Side-chain replacements in a minibinder against an Erysipelotrichaceae Nudix hydrolase domain-containing protein

The starting design is a helical, 78-residue minibinder that rests its second and third helices mainly against the strands of its target, a Nudix hydrolase domain-containing protein from Erysipelotrichaceae. All structures and outcomes are computed rather than measured, with each change judged by how a predictive model rates the interface.

Target: MKALLKNPDGQFLCLHKTKDEAIGDASDSLYDLPGGRKEAKETMMQGLFREVVEETGIHIQTEQVQCVLDETEVTRKDQSKLYVFTYLVHIGKEKVQLSEEHDAYVWVTKDSQMINKLPIYIQNLIQLTYKKDGE

Starting design: HESPEERRRKIERLLRKALRKPSEEDPLLEEFRRLAREEGGFSKEQVREVNVALQNVLMRGVRDPDEIIRLVIRRVLQ

Modelled complex:
Amino acid sequence: MKALLKNPDGQFLCLHKTKDEAIGDASDSLYDLPGGRKEAKETMMQGLFREVVEETGIHIQTEQVQCVLDETEVTRKDQSKLYVFTYLVHIGKEKVQLSEEHDAYVWVTKDSQMINKLPIYIQNLIQLTYKKDGE
Amino acid sequence: HESPEERRRKIERLLRKALRKPSEEDPLLEEFRRLAREEGGFSKEQVREVNVALQNVLMRGVRDPDEIIRLVIRRVLQ
């Protein structure tokens, strides 16, 4: 599961992977969304909240989660398929405190100059938020 | 050629099968995908739409299987 965190200025948080974290990934932008896999003892929401705070220092609660935006198919290096839900989460103005796995972060909107340098799946998810808001 | 009503009934049947598994909320979405693959006639996009709808319904805390199915069908077959 992944979180698309939207701040009060309408910006979305993207994390930049460290060189070591990216080594096995040949196809790739180094940018990703906060998140990861749930543990066996957790619900999906519990895993989402834990991964977000671990990776960003941002605490989120159930009432901040707006919806599930999409399910994304990811092909792993072993050719197996992974299905990832992305949740839209509204947050306050928060300071980002990165874990060891990431070395930079950026706040973006659909109009940011770097939007086209982000992975396609992030671009598509951001576009989906504008469709849902305008409906 | 499948009618909209035949499609609705097929989705309802597969969701009910997936929901009969005891107490394991996390596998429900994987189970629907598996059942849809075995049944055939579902595109990847259609399976994705059902799973997104399912997760949105489950995230709101709905647990009654009949209500889950009703809400998922409503979201998918607008």

Binder residues L29, N51, Q55 and M59 cover a largely hydrophobic patch that includes target M45, V68, F85 and Y87. Alongside it, binder R33, K44 and R48 form salt bridges with target E71, E73 and D70, respectively, and binder D26 pairs with target K38. All replacements are in the binder.

The first variant, Q55A, is predicted to boost binding. Glutamine lies against target V68 and F85 and hydrogen-bonds to Y87. Alanine loses that bond but keeps both nonpolar contacts, while binder E25 gains a hydrogen bond to the target M44 backbone. A small nonpolar group may suit this patch better than a bulkier amide. This variant becomes the working design.

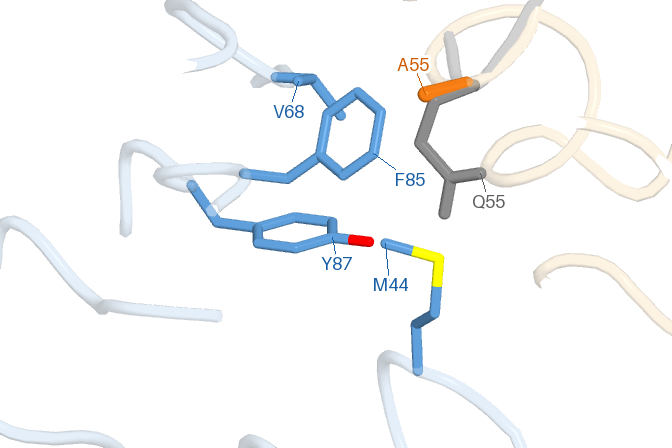
Q55A beside target M44, V68, F85 and Y87, with the old side chain in gray, the new one in orange and target residues in blue. Here and below, any dashes link polar atoms that lie close in one sampled model; the text follows the consensus of the predictions, so the two can differ.

R7L+D26E is predicted to boost binding further, and both replacements are carried forward. Position 7, in the first helix, has no persistent target contact with either side chain. E26 preserves the packing and salt bridge of D26 with target K38, and binder E25 loses its bond to the M44 backbone. The longer acid might reach K38 more comfortably, but neither replacement can be credited individually.

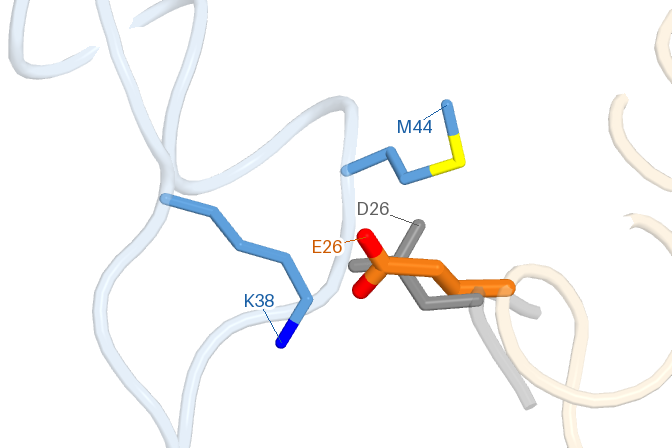
D26E with target K38 and M44.

For E26R+N56F, the prediction is sharply diminished binding, so the pair is discarded. R26 gives up the salt bridge and only grazes the like-charged target K38. F56 lies against target C67 and V68 but cannot reproduce asparagine's hydrogen bond to the V68 backbone. Binder V52, M59 and R60 also lose contacts, with target E71, C67 and the Q66 backbone, respectively. Either lost polar anchor could contribute.

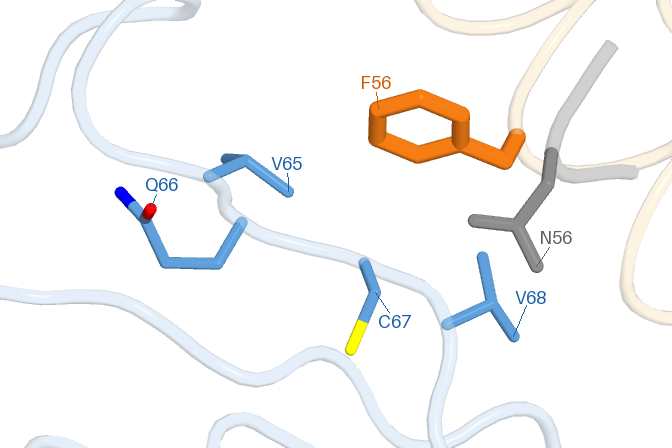
N56F with target V65, Q66, C67 and V68.

R33K is predicted to diminish binding and is not kept. Lysine, like arginine, forms a salt bridge with target E71 and rests on Y83, so the contacts leave the loss unexplained. Arginine's flat guanidinium group may fit better between a carboxylate and an aromatic ring.

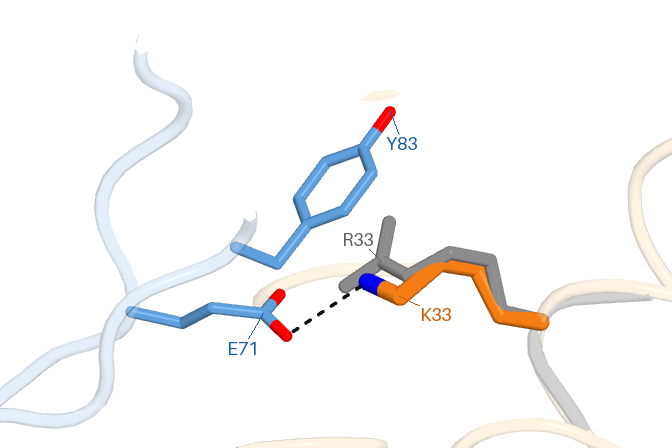
R33K with target E71 and Y83.

With K21E, predicted binding is essentially unchanged, and K21 stays. This binder loop position makes no lasting contact with the target in either form, which may explain why it tolerates a charge reversal.

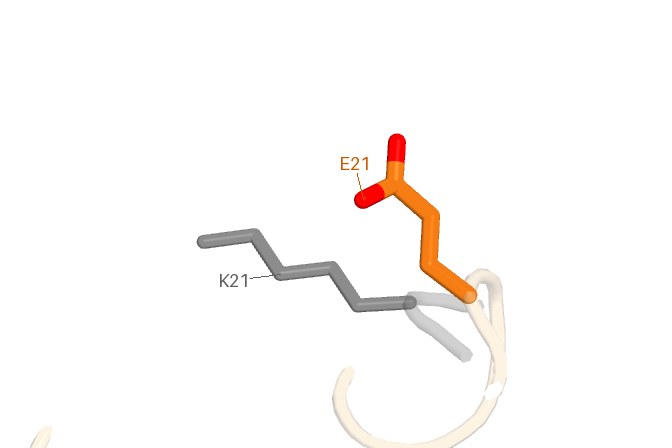
K21E, with no target residue near enough to be drawn.

E25K+V52D is predicted to diminish binding severely and is set aside. In the working design, E25 touches target M44, and V52 sits against D70 and E71. The model cannot place the variant reliably, so its new contacts are unknown. Aspartate may be repelled by the two target acids, although E25K could share the responsibility.

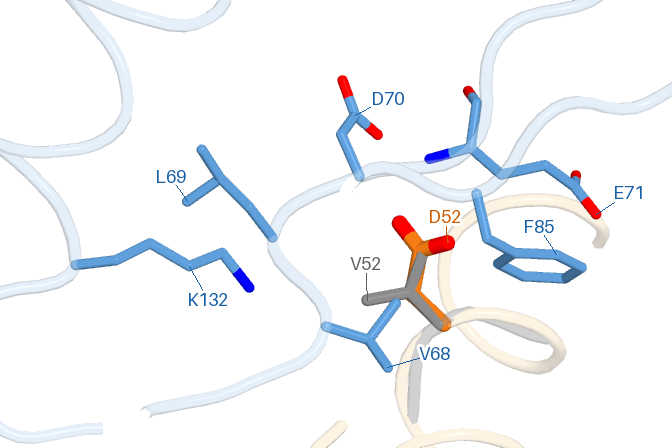
V52D laid onto the earlier design's pose, with target V68, L69, D70, E71, F85 and K132.

M59I has little effect on predicted binding, and methionine is retained. Isoleucine keeps the contacts with target M45 and Y87 and trades V65 and C67 for V68, while binder E25 regains its bond to the M44 backbone. This hydrophobic site appears to accept more than one side-chain shape.

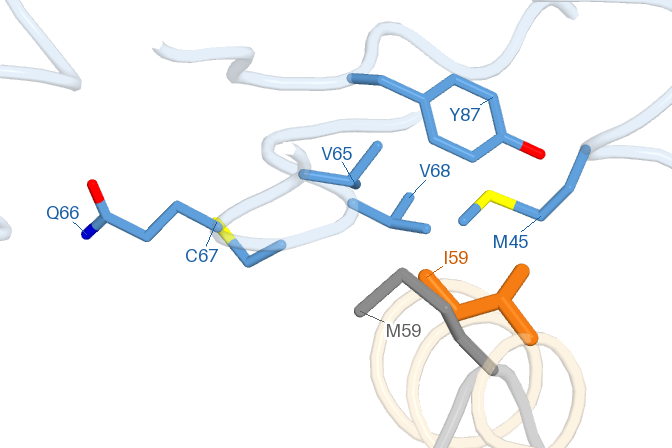
M59I with target M45, V65, Q66, C67, V68 and Y87.

V52Y is predicted to diminish binding greatly, so valine remains. Its close fit against target D70 and E71 gives way to a complex with no dependable binding position. Because tyrosine is uncharged and is the only change, a shortage of room is the likely cause.

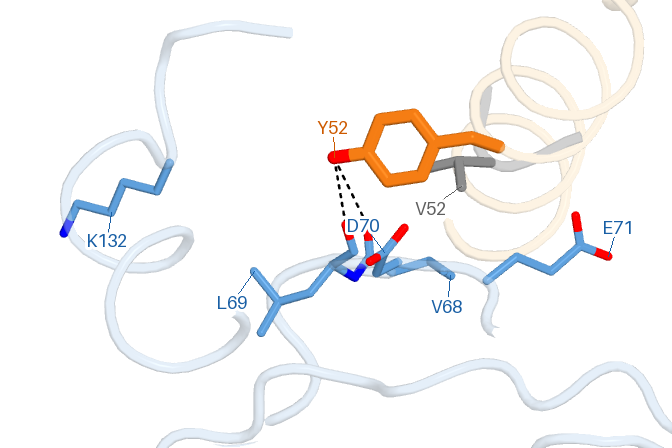
V52Y with target V68, L69, D70, E71 and K132.

N51R is predicted to boost binding and joins the working design. Asparagine hydrogen-bonds to target E71 and contacts F85. Arginine keeps the F85 contact and turns the hydrogen bond into a salt bridge, and binder R48 now also lies against E71. A long, positive side chain seems well matched to this boundary between acidic and aromatic surface.

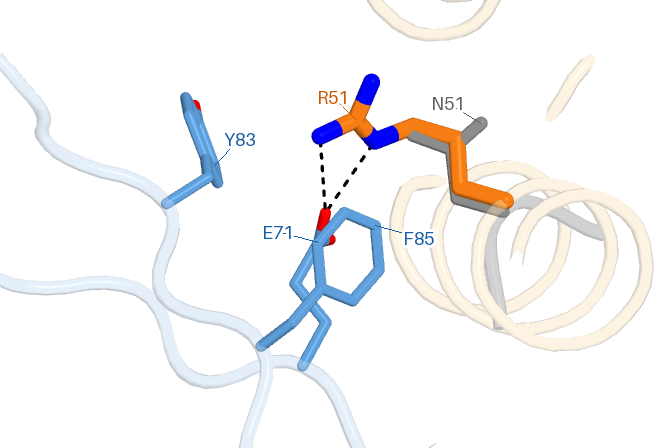
N51R with target E71, Y83 and F85.

Under L19A+S43T, binding is expected to diminish, and neither replacement is adopted. Position 19 is in the binder's first helix and position 43 in a loop, and neither consistently touches the target before or after. The interface contacts offer no explanation.

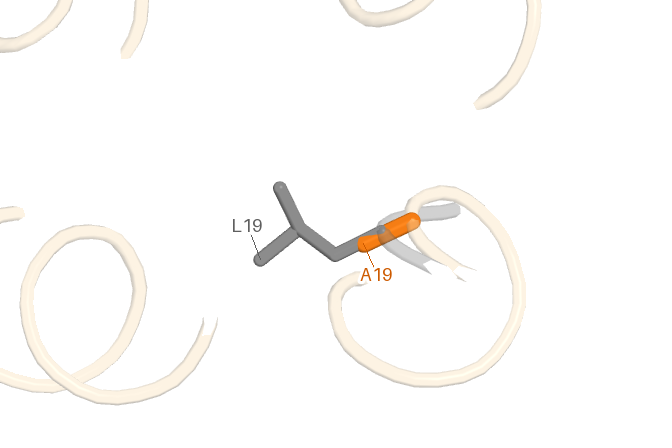
L19A, with no target residue within drawing range.

E49R leaves predicted binding about where it was and is not taken up. Although it lies in the third helix, position 49 engages the target with neither side chain, and binder R48 stops packing against target E71. Extra positive charge apparently adds little without a partner.

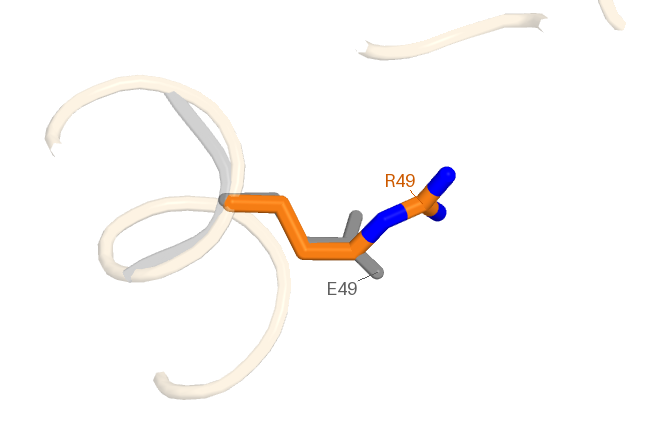
E49R, with no target residue close enough to show.

Diminished binding is predicted for L29V, so leucine is kept. L29 spans target M44 and F85, whereas the shorter valine only brushes F85. Binder E25 and R60 lose their contacts with target M44 and Q66, and binder K44 comes close to the like-charged target K81. Leucine's reach probably helps seat the second helix.

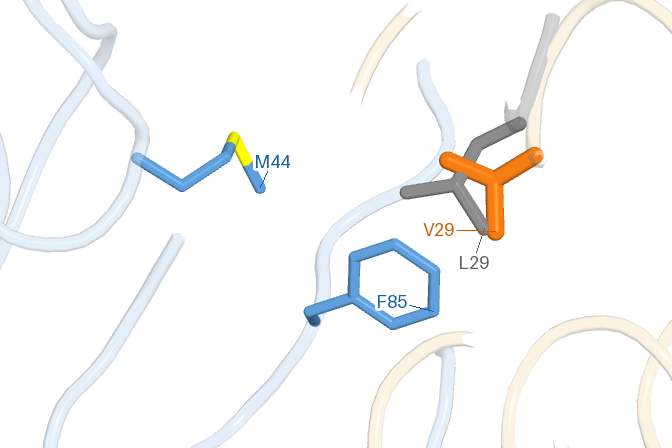
L29V with target M44 and F85.

L29N+R51L is predicted to diminish binding markedly and is dropped. N29 retains target F85 but loses M44. L51 cannot form the salt bridge with target E71 and makes only glancing contact with E71 and F85. The bridge from binder E26 to target K38 also disappears, as does the contact of binder M59 with target M45. Both replacements plausibly contribute, in unknown proportions.

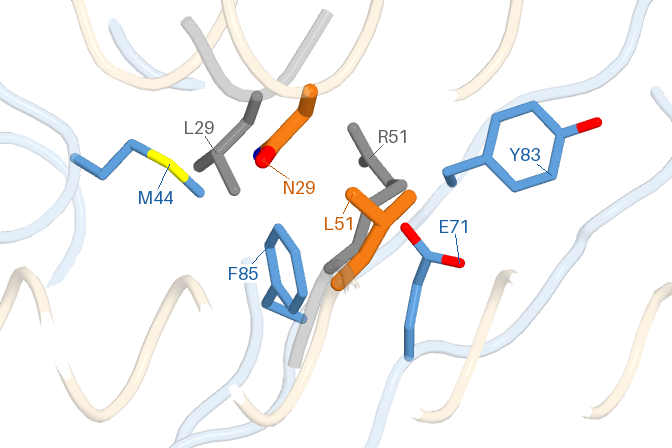
R51L and L29N with target M44, E71, Y83 and F85.

L19A on its own is predicted to diminish binding and is not retained. Neither leucine nor alanine holds a contact with the target, so the effect is presumably indirect, perhaps through packing among the binder's helices. S43T is therefore not needed to account for the earlier paired result.

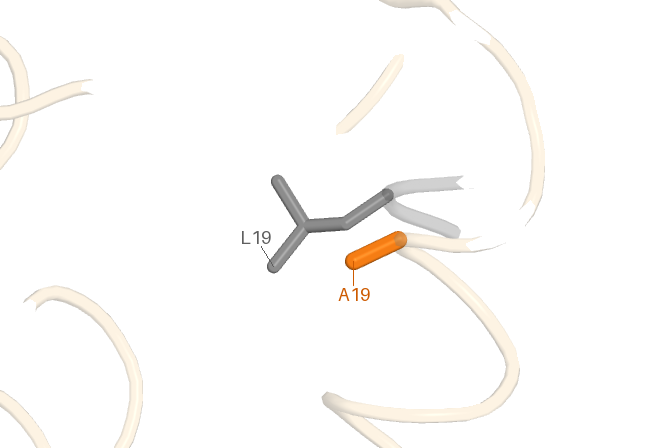
L19A as a single replacement, with no target residue near enough to appear.

R33W+V52I is expected to diminish binding, leaving the working design as it is. W33 still rests on target Y83 but loses the salt bridge with E71. I52 keeps valine's contacts with target D70 and E71, while binder R48 exchanges its packing on E71 for a hydrogen bond to that residue's backbone. The missing bridge is a plausible cause, but crowding by isoleucine cannot be excluded.

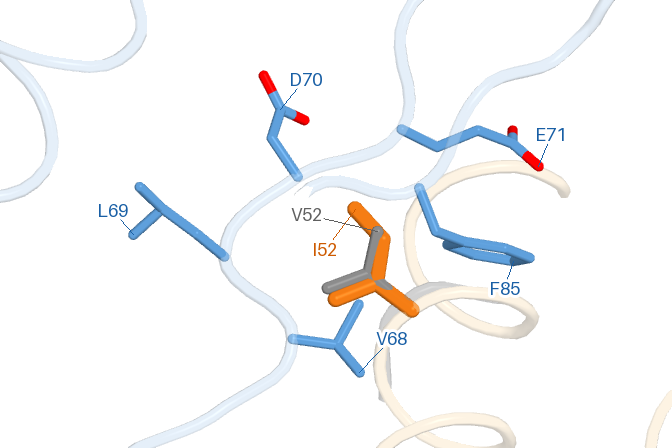
V52I with target V68, L69, D70, E71 and F85.

Predicted binding holds roughly level with R60K, and arginine stays. R60 hydrogen-bonds to the backbone of target Q66, whereas lysine finds no regular partner. That bond appears dispensable.

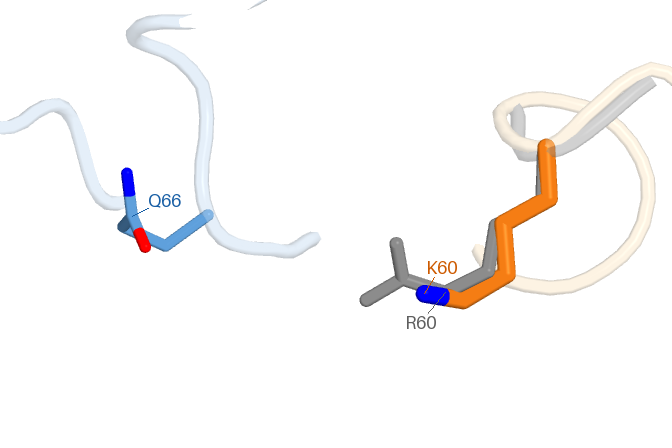
R60K with target Q66.

V52R+M59K is predicted to diminish binding drastically and is not adopted. The original side chains fit against target D70 and E71 and against M45, V65, C67 and Y87, respectively, but the variant has no trustworthy placement. Arginine may be too large for position 52 despite the nearby acids, and lysine would bring a charge into a hydrophobic site. The two effects cannot be separated.

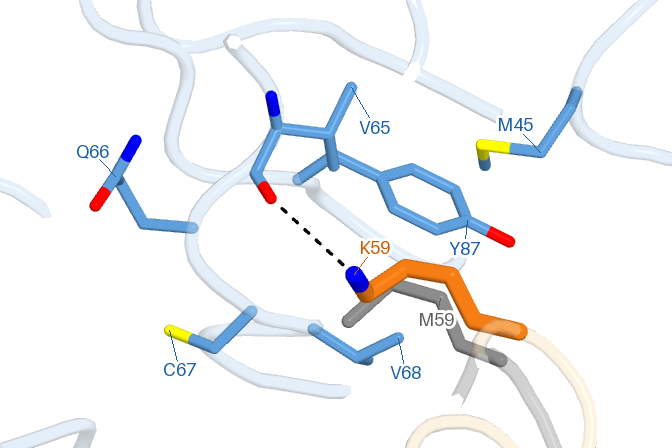
M59K with target M45, V65, Q66, C67, V68 and Y87.

The best design overall carries R7L+D26E+N51R+Q55A. Its interface is modelled with confidence, and it is predicted to bind far better than the starting design.

Final design: HESPEELRRKIERLLRKALRKPSEEEPLLEEFRRLAREEGGFSKEQVREVRVALANVLMRGVRDPDEIIRLVIRRVLQ

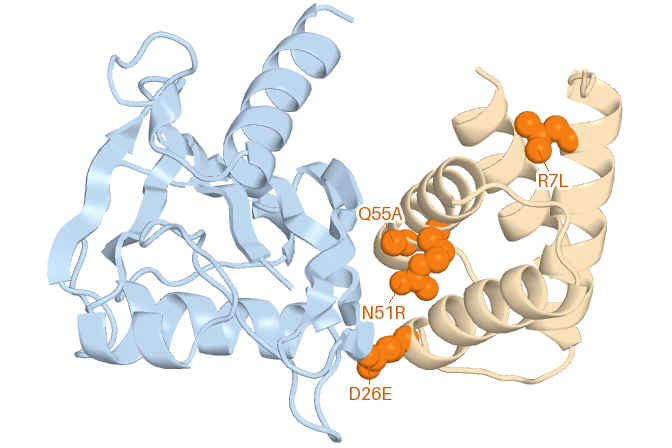
The final complex, with the target in pale blue, the binder in pale orange and side chains that differ from the start as orange spheres.

For this target, the predictions favor nonpolar packing bordered by matched charges. The hydrophobic surface suits leucine at binder position 29, reaching target M44 and F85, alanine at 55 over V68 and F85, and methionine or isoleucine at 59 against M45 and Y87. Target E71 is best served by arginines at binder positions 33 and 51, each also touching an aromatic ring. Binder K44 and R48 pair with target E73 and D70, although neither was varied. An acid at binder position 26 facing target K38 and the hydrogen bond from binder N56 to the target V68 backbone appear worth keeping, on evidence from paired replacements only.

The predictions also favor a compact valine at binder position 52, where every variant with a larger or charged side chain fares worse, though only tyrosine was tested alone. They argue against shortening L29, replacing R33 even with lysine, or trimming L19 despite its lack of target contact, and less directly against a charge at 59. Binder positions 21, 49 and 60 tolerate the replacements tried, with no predicted gain.